A methionine on one of the target's helices, its flexible, sulfur-bearing side chain a natural partner for aromatic and aliphatic groups, lay beneath the sheet of an 84-residue minibinder. The target was a molybdenum cofactor carrier from a Rhodospirillaceae bacterium. All structures and binding effects described here were predicted from computer-built interfaces, and none was measured.

Target sequence: MSSEPDSYVIDKIVSGGQTGVDRAALDAALRLGIECGGWCPLGRWAEDGEIAEHYPLQETESPDPAERTSLNVSESDGTLVLADEGLDDGSMLTVELAQKLGKSCLIFDFQGKGHVSDVRDWIVRDEVKILNVAGGRESTSPGIYELSIGFLTELFGSLKS

Starting binder: LDMEEIEERVAEFAKEEAERRSGRSYKVRSVVPILNGNEPNKLRFYVFLEEEDNEDDTITAYRIVFDEDSEELYIEEVREIKVQ

Folding the sequences together gives this model.
Amino acid sequence: MSSEPDSYVIDKIVSGGQTGVDRAALDAALRLGIECGGWCPLGRWAEDGEIAEHYPLQETESPDPAERTSLNVSESDGTLVLADEGLDDGSMLTVELAQKLGKSCLIFDFQGKGHVSDVRDWIVRDEVKILNVAGGRESTSPGIYELSIGFLTELFGSLKS
Amino acid sequence: LDMEEIEERVAEFAKEEAERRSGRSYKVRSVVPILNGNEPNKLRFYVFLEEEDNEDDTITAYRIVFDEDSEELYIEEVREIKVQ
Repeated sequence: MSSEPDSYVIDKIVSGGQTGVDRAALDAALRLGIECGGWCPLGRWAEDGEIAEHYPLQETESPDPAERTSLNVSESDGTLVLADEGLDDGSMLTVELAQKLGKSCLIFDFQGKGHVSDVRDWIVRDEVKILNVAGGRESTSPGIYELSIGFLTELFGSLKS
Repeated sequence: LDMEEIEERVAEFAKEEAERRSGRSYKVRSVVPILNGNEPNKLRFYVFLEEEDNEDDTITAYRIVFDEDSEELYIEEVREIKVQ
């Protein structure tokens, strides 16, 4: 039992701050004391309103979500995409962008047979230190925040060193 | 077959299907394996295609299954996505 702050295999969690998967990633990181951040659109826009100030996100120069997505992918070591019965269009574009940039990317679908340990093994294998988390927003994937917060809390908890 | 050969077959299959269905020419943008733990003898991929004269900034995505036992390919899903 260490008296020092918890140590994790990853250094940082990033997301775009949107509802659903993005928000769950930030909330899980904050709950566990893992550094988090990332890029959000100019104006801190999300579909549920302005992203709360306690989320330590940087604003891009454009209100276009595509700019923050590009920066979050390109400035991370790997992108985890969470889905529930398939990818929405935004998530598909994120996956394709990660591939074109030569960035490691993993799709986890809650309806599949995968497990938290599969994602942890990918993080270790690909030496992902800055993890970008992407996926559906609540309006297109109702309930995905709840699925994601549970999954990510377990995943991040399993990354303690 | 190794993974590189499987990906080449998957890409060509999706490209040929897109061209057959539309009568237009496509190029493969990327092939992305899917890790979601379904059947152990089946591999899944997204193939992202772009029409050669892509004035609409549209990407076509095919979800393809490669059955390792039979070495057959089939389509599970086709979608069109606006880039902008």

That methionine, target M92, initially touched binder Y46, F48, A61, R79 and I81. The binder's first strand ran past target V95, E96 and Q99, and the following loop met target L106 and I107. Each variant was made from the current lead, the best design up to that point, and compared with it.

The first variant combined F to I at position 48 with R to D at position 79, and predicted affinity fell sharply. Binder F48 had rested against target M92, V95 and E96. Binder R79 had formed a salt bridge with target D89, hydrogen-bonded to the L87 backbone and touched M92. The variant could not be placed reliably on the target. Losing the ring and setting an acid beside D89 could both have hurt, and their effects were not separable.

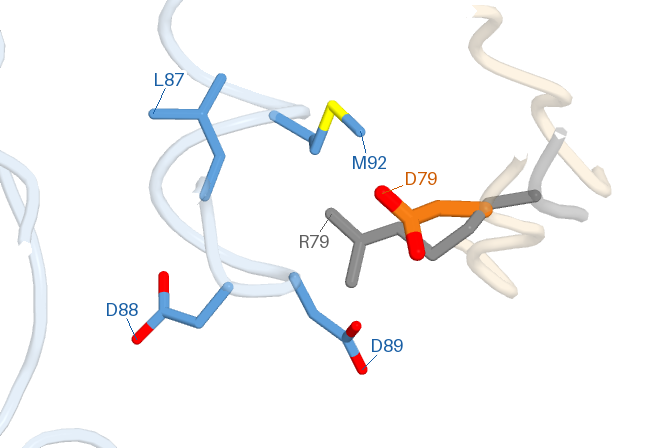
R to D at position 79 near target L87, D88, D89 and M92, with the old side chain gray, the new one orange and target residues blue. In every panel, a dashed line is a polar contact in that particular model; the text goes by what most predictions agree on, which may be fewer bonds.

R to L at position 79, alone, left the binder a far weaker predicted partner, again without a dependable bound structure. Leucine could offer hydrocarbon to target M92 but neither a charge to D89 nor a hydrogen bond to L87. Arginine's polar end therefore seemed essential, and the starting design remained the lead.

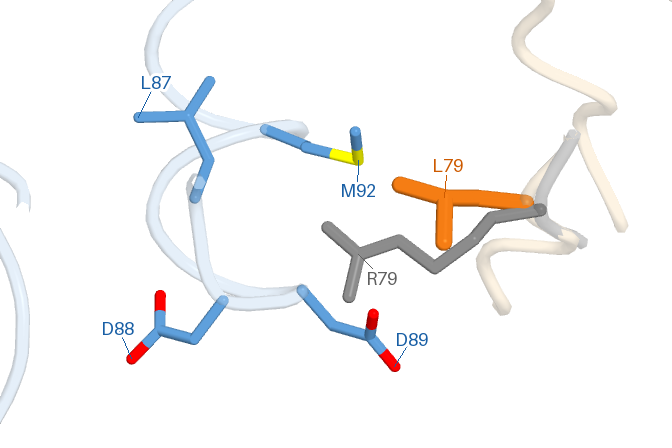
R to L at position 79, overlaid on the earlier design's pose, with target L87, D88, D89 and M92.

Predicted binding after E to Y at position 39 was stronger. The glutamate, in a binder loop, had made no lasting contact, whereas tyrosine lay against target G112 and hydrogen-bonded to the Q111 backbone. A glycine leaves the main chain exposed, which probably suited a flat ring. Binder Y46 also gained a hydrogen bond to the target L87 backbone. The edit was carried forward.

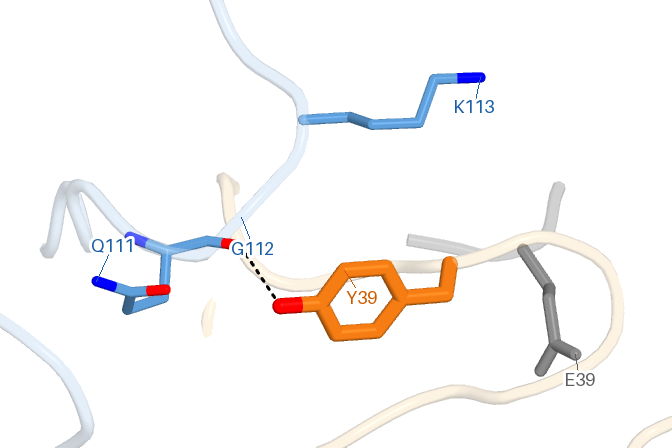
E to Y at position 39, beside target Q111, G112 and K113.

With L to V at position 35 in place, the binder was expected to bind better. In the same binder loop, leucine had touched only target L106. Valine kept that contact, added F108 and D118, and formed a main-chain hydrogen bond with I107. Its shorter, beta-branched side chain favors an extended backbone and may have let the loop settle along the target's strand. This variant became the current lead.

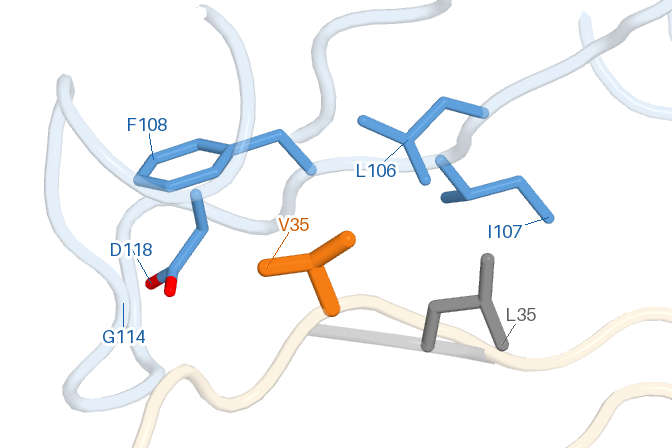
L to V at position 35, among target L106, I107, F108, G114 and D118.

Following V to K at position 32, the binder was predicted to bind about as strongly as before. On the first strand, valine had nestled against target V95, Q99 and I107, while lysine only grazed these and C105. Binder R29 gained contact with target E96, and binder Y39 lost a contact it had by then made with target K113. Valine's packing was apparently dispensable, but the edit was not adopted.

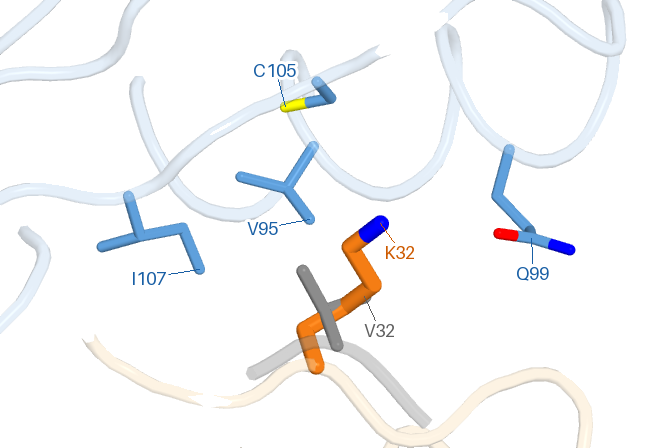
V to K at position 32, facing target V95, Q99, C105 and I107.

When V to K at position 32 was paired with N to G at position 36, predicted affinity rose. Lysine retained only the contact with target I107. Asparagine had skimmed the target loop from G112 to G114, whereas glycine formed main-chain hydrogen bonds with G112 and K113. Binder F48 lost contact with target E96, and binder I81 with target L93. Since lysine alone had been neutral, the closer backbone pairing was the likelier cause, although the glycine edit was never tested alone. Both edits entered the lead.

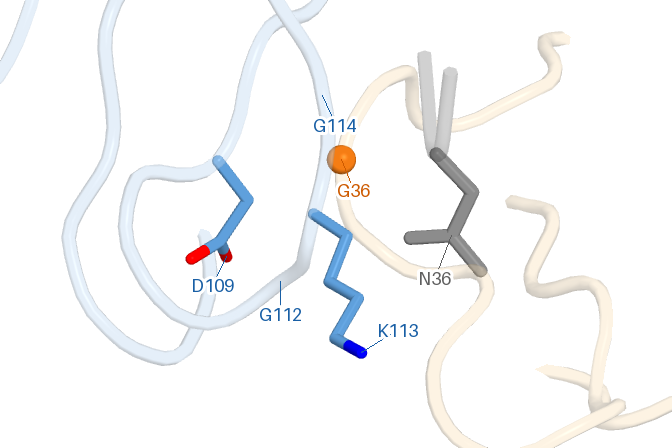
N to G at position 36, near target D109, G112, K113 and G114.

I to V at position 34 left the binder about equally good in the prediction. Both side chains at this loop position leaned on target I107, so isoleucine's extra carbon seemed to add little. Binder Y39 slipped off target K113, and the lead was unchanged.

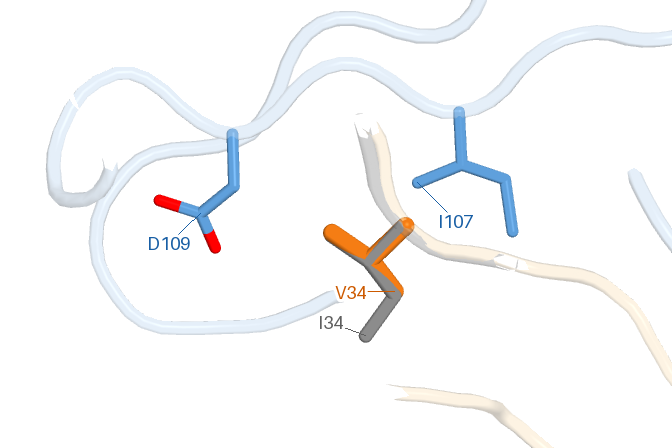
I to V at position 34, with target I107 and D109.

Modelled binding after Y to S at position 39 and I to G at position 81 was weaker. Serine lost the tyrosine's contact with target K113, and glycine, on the fourth strand, scarcely reached the M92 that isoleucine had covered. Binder Y46 also lost M92, although binder F48 gained contacts with it and with target E96. Reduced packing at either site could have explained the decline, and neither edit was kept.

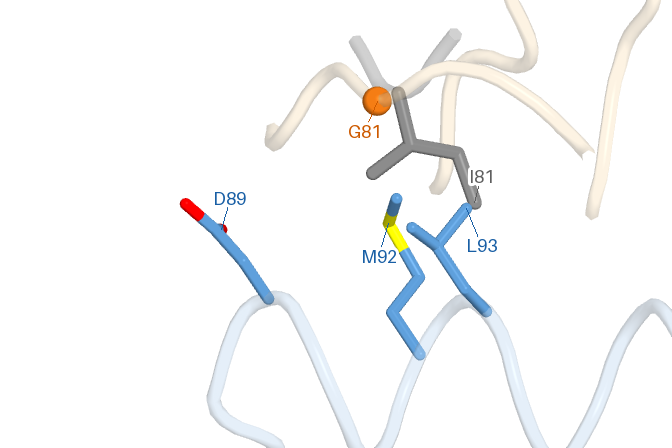
I to G at position 81, opposite target D89, M92 and L93.

With Y to K at position 46 in place, the binder was expected to bind far worse, and no trustworthy complex emerged. From the second strand, tyrosine had pressed against target L87 and M92 while hydrogen-bonding to the L87 backbone. Lysine can donate hydrogen bonds too, but it probably could not replace the broad ring, and it brought a charge into a nonpolar patch. Tyrosine stayed.

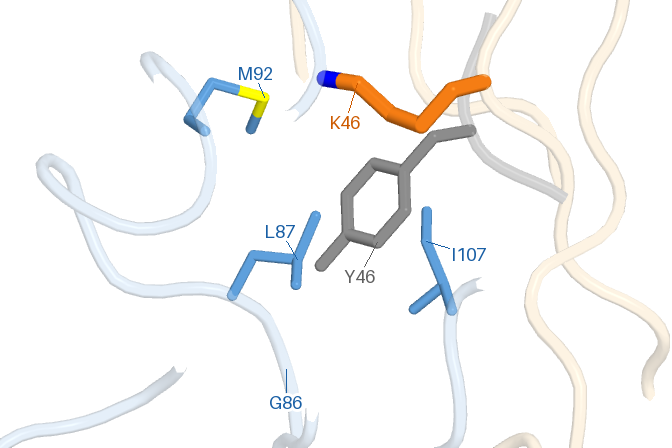
Y to K at position 46, surrounded by target G86, L87, M92 and I107.

Following R to K at position 79, the binder was modelled to bind much as before. Lysine preserved the salt bridge to target D89 and the contact with M92, but gave up the hydrogen bond to L87. Set beside the leucine variant, this suggested that positive charge mattered more than that bond. The lead retained arginine.

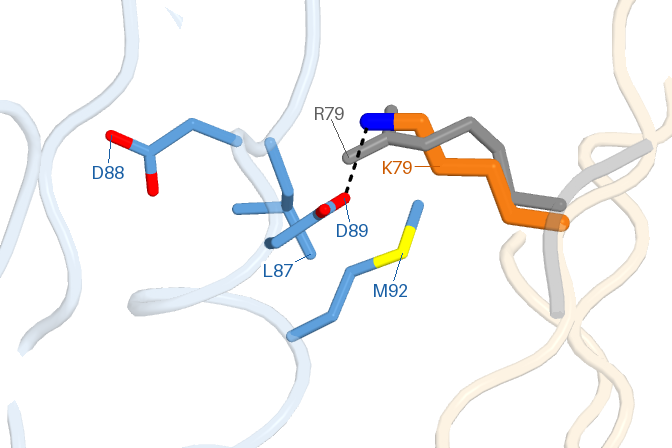
R to K at position 79, beside target L87, D88, D89 and M92.

Through K to R at position 32 and G to D at position 36 the binder was modified again, and its computed affinity held steady. Arginine exchanged contact with target I107 for contact with V95 and a hydrogen bond to Q99. Aspartate still paired backbone to backbone with the target loop, now at K113 and G114 instead of G112 and K113. Glycine was thus not the only route to such pairing. Neither edit was retained.

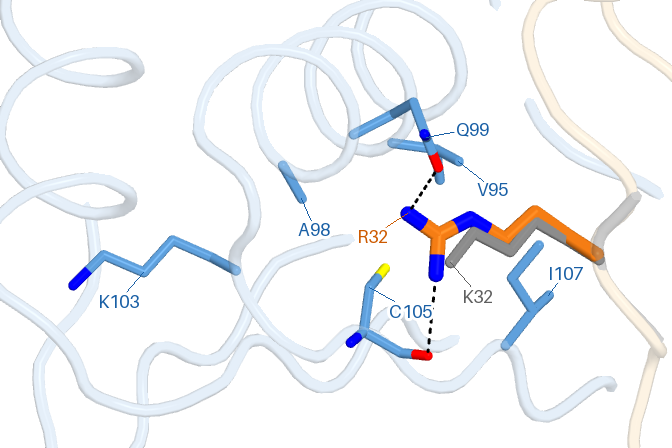
K to R at position 32, near target V95, A98, Q99, K103, C105 and I107.

R to K at position 63 left predicted binding essentially unchanged. Both residues, on the third strand, merely brushed target G86, so exchanging one long cation for another had little to disturb. The current lead stood.

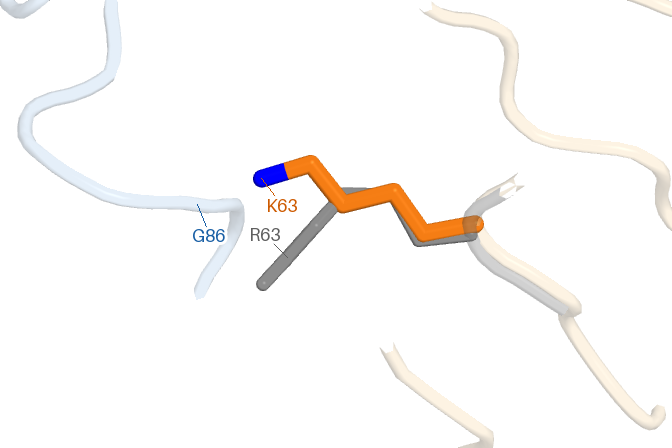
R to K at position 63, with target G86.

Computed binding after I to Y at position 59 was weaker. Both residues at this third-strand position lay against target E96, so the contacts did not explain the loss. The larger ring may have fitted less comfortably, and the edit was dropped.

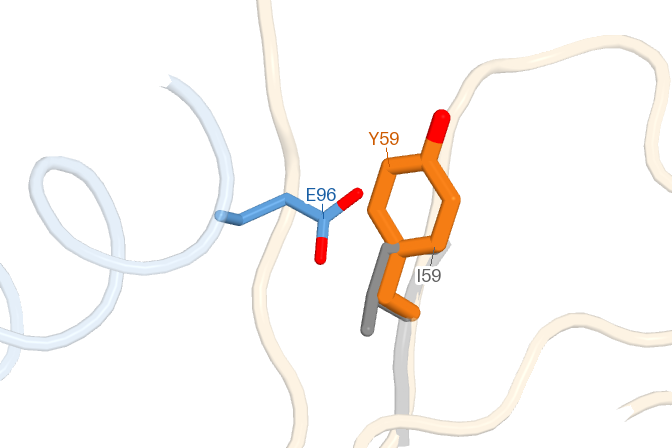
I to Y at position 59, next to target E96.

With A to V at position 61 in place, the binder was predicted to bind better. Like alanine, valine touched target M92 from the third strand. Around it, binder F48 gained contacts with target M92 and E96, and binder I81 with target D89. Two extra methyl groups plausibly filled space beside the methionine and tightened the surrounding cluster. This variant became the current lead.

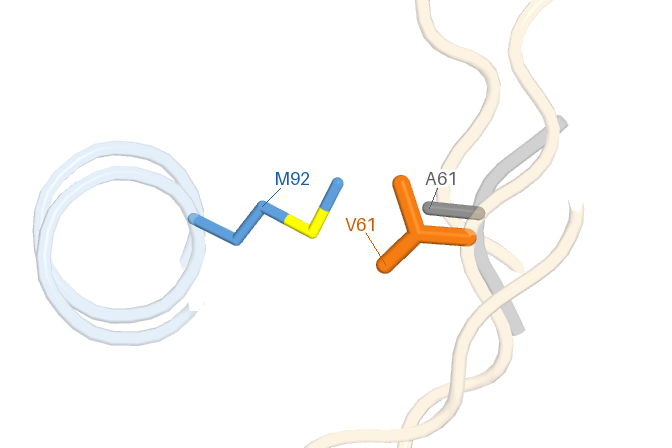
A to V at position 61, against target M92.

Following I to V at position 34, now in this newer lead, the binder was expected to bind about as strongly as before. Contact with target I107 again survived the shortening, and isoleucine was kept.

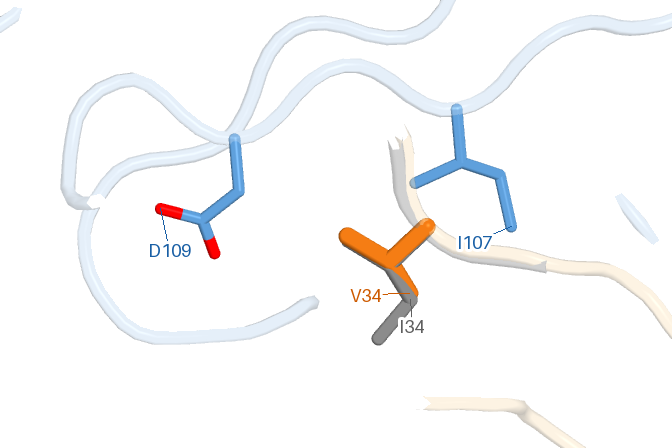
I to V at position 34, alongside target I107 and D109.

When the binder was modified by Y to M at position 26, its predicted affinity held steady. Neither residue at this first-strand position engaged the target consistently, which probably accounted for the indifference. The edit was not carried forward.

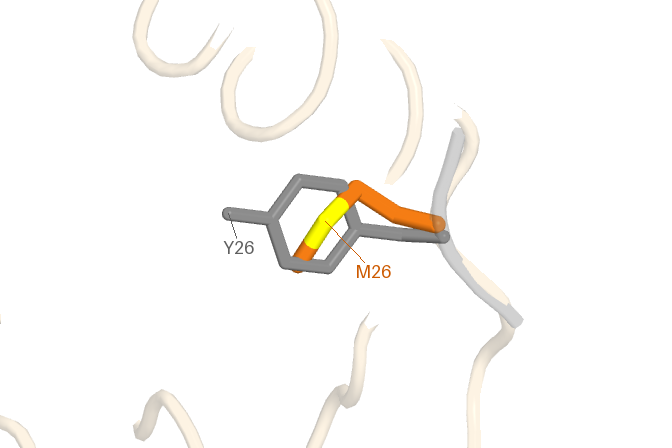
Y to M at position 26, with no target residue near enough to draw.

E to V at position 52 and Y to I at position 74 together left the binder a comparable partner in the model. These positions, in a loop and on the fourth strand, had no persistent target contacts before or after. The lead stayed as it was.

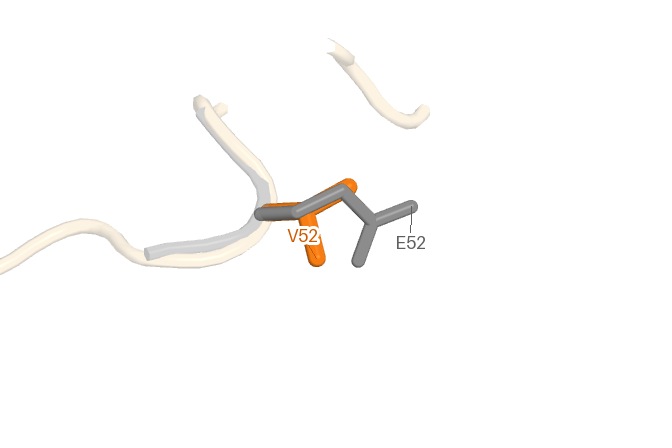
E to V at position 52, with no target residue within drawing range.

Predicted binding after R to K at position 79, repeated in the current lead, was about the same. Lysine lost arginine's hydrogen bond to target L87 and its contact with D88, and binder Y46 lost contact with target M92. The salt bridge to D89 and the residue's own contact with M92 remained, again pointing to charge as the main requirement. Arginine was retained.

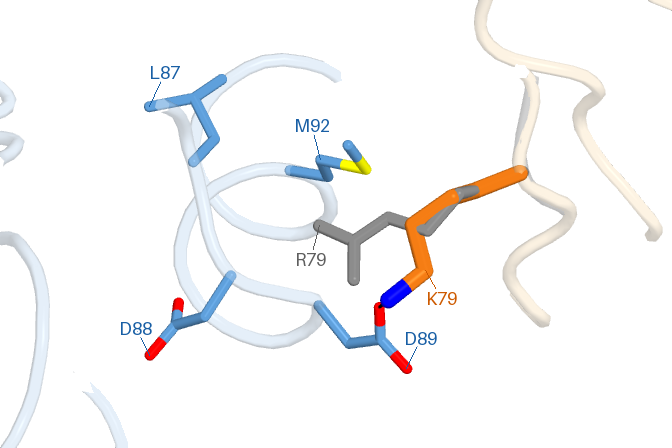
R to K at position 79, with target L87, D88, D89 and M92.

The best design overall was the lead established by A to V at position 61, which also carried K32, V35, G36 and Y39. It was predicted to bind far better than the starting binder, through a confidently modelled interface.

Final binder: LDMEEIEERVAEFAKEEAERRSGRSYKVRSVKPIVGGNYPNKLRFYVFLEEEDNEDDTITVYRIVFDEDSEELYIEEVREIKVQ

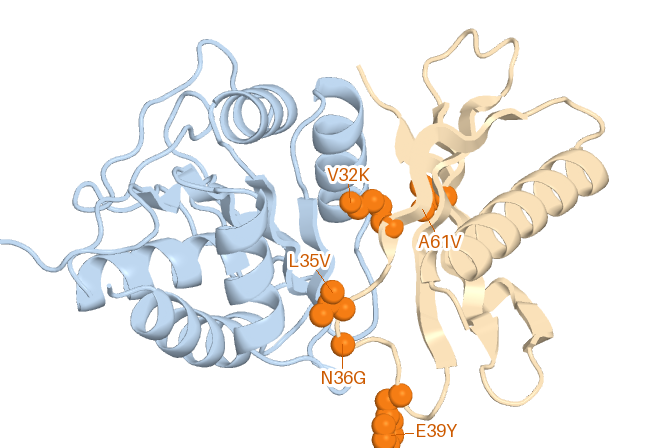
The final complex, with the target pale blue, the binder pale orange and side chains that differ from the start as orange spheres.

For this target, the predictions favored a close nonpolar enclosure of M92, built from binder Y46, F48, V61 and I81. Tyrosine at position 46 supplied both a ring and a hydrogen bond to the target L87 backbone, and valine served better than alanine at position 61. Beside this cluster, position 79 needed a positive side chain, arginine or lysine, to meet target D89.

Along the target's strand and loop from L106 to G114, the predictions favored backbone pairing by a compact valine at binder position 35 and, probably, glycine at position 36, with a tyrosine at position 39 lying against the loop. Isoleucine or valine sufficed at position 34. Position 32 accepted valine, lysine or arginine, and the changes tried at the peripheral positions 26, 52, 63 and 74 made little difference.

The predictions argued most strongly against losing the charge at binder position 79 or putting lysine at position 46. They also disfavored tyrosine at position 59 and trimming positions 39 and 81 together.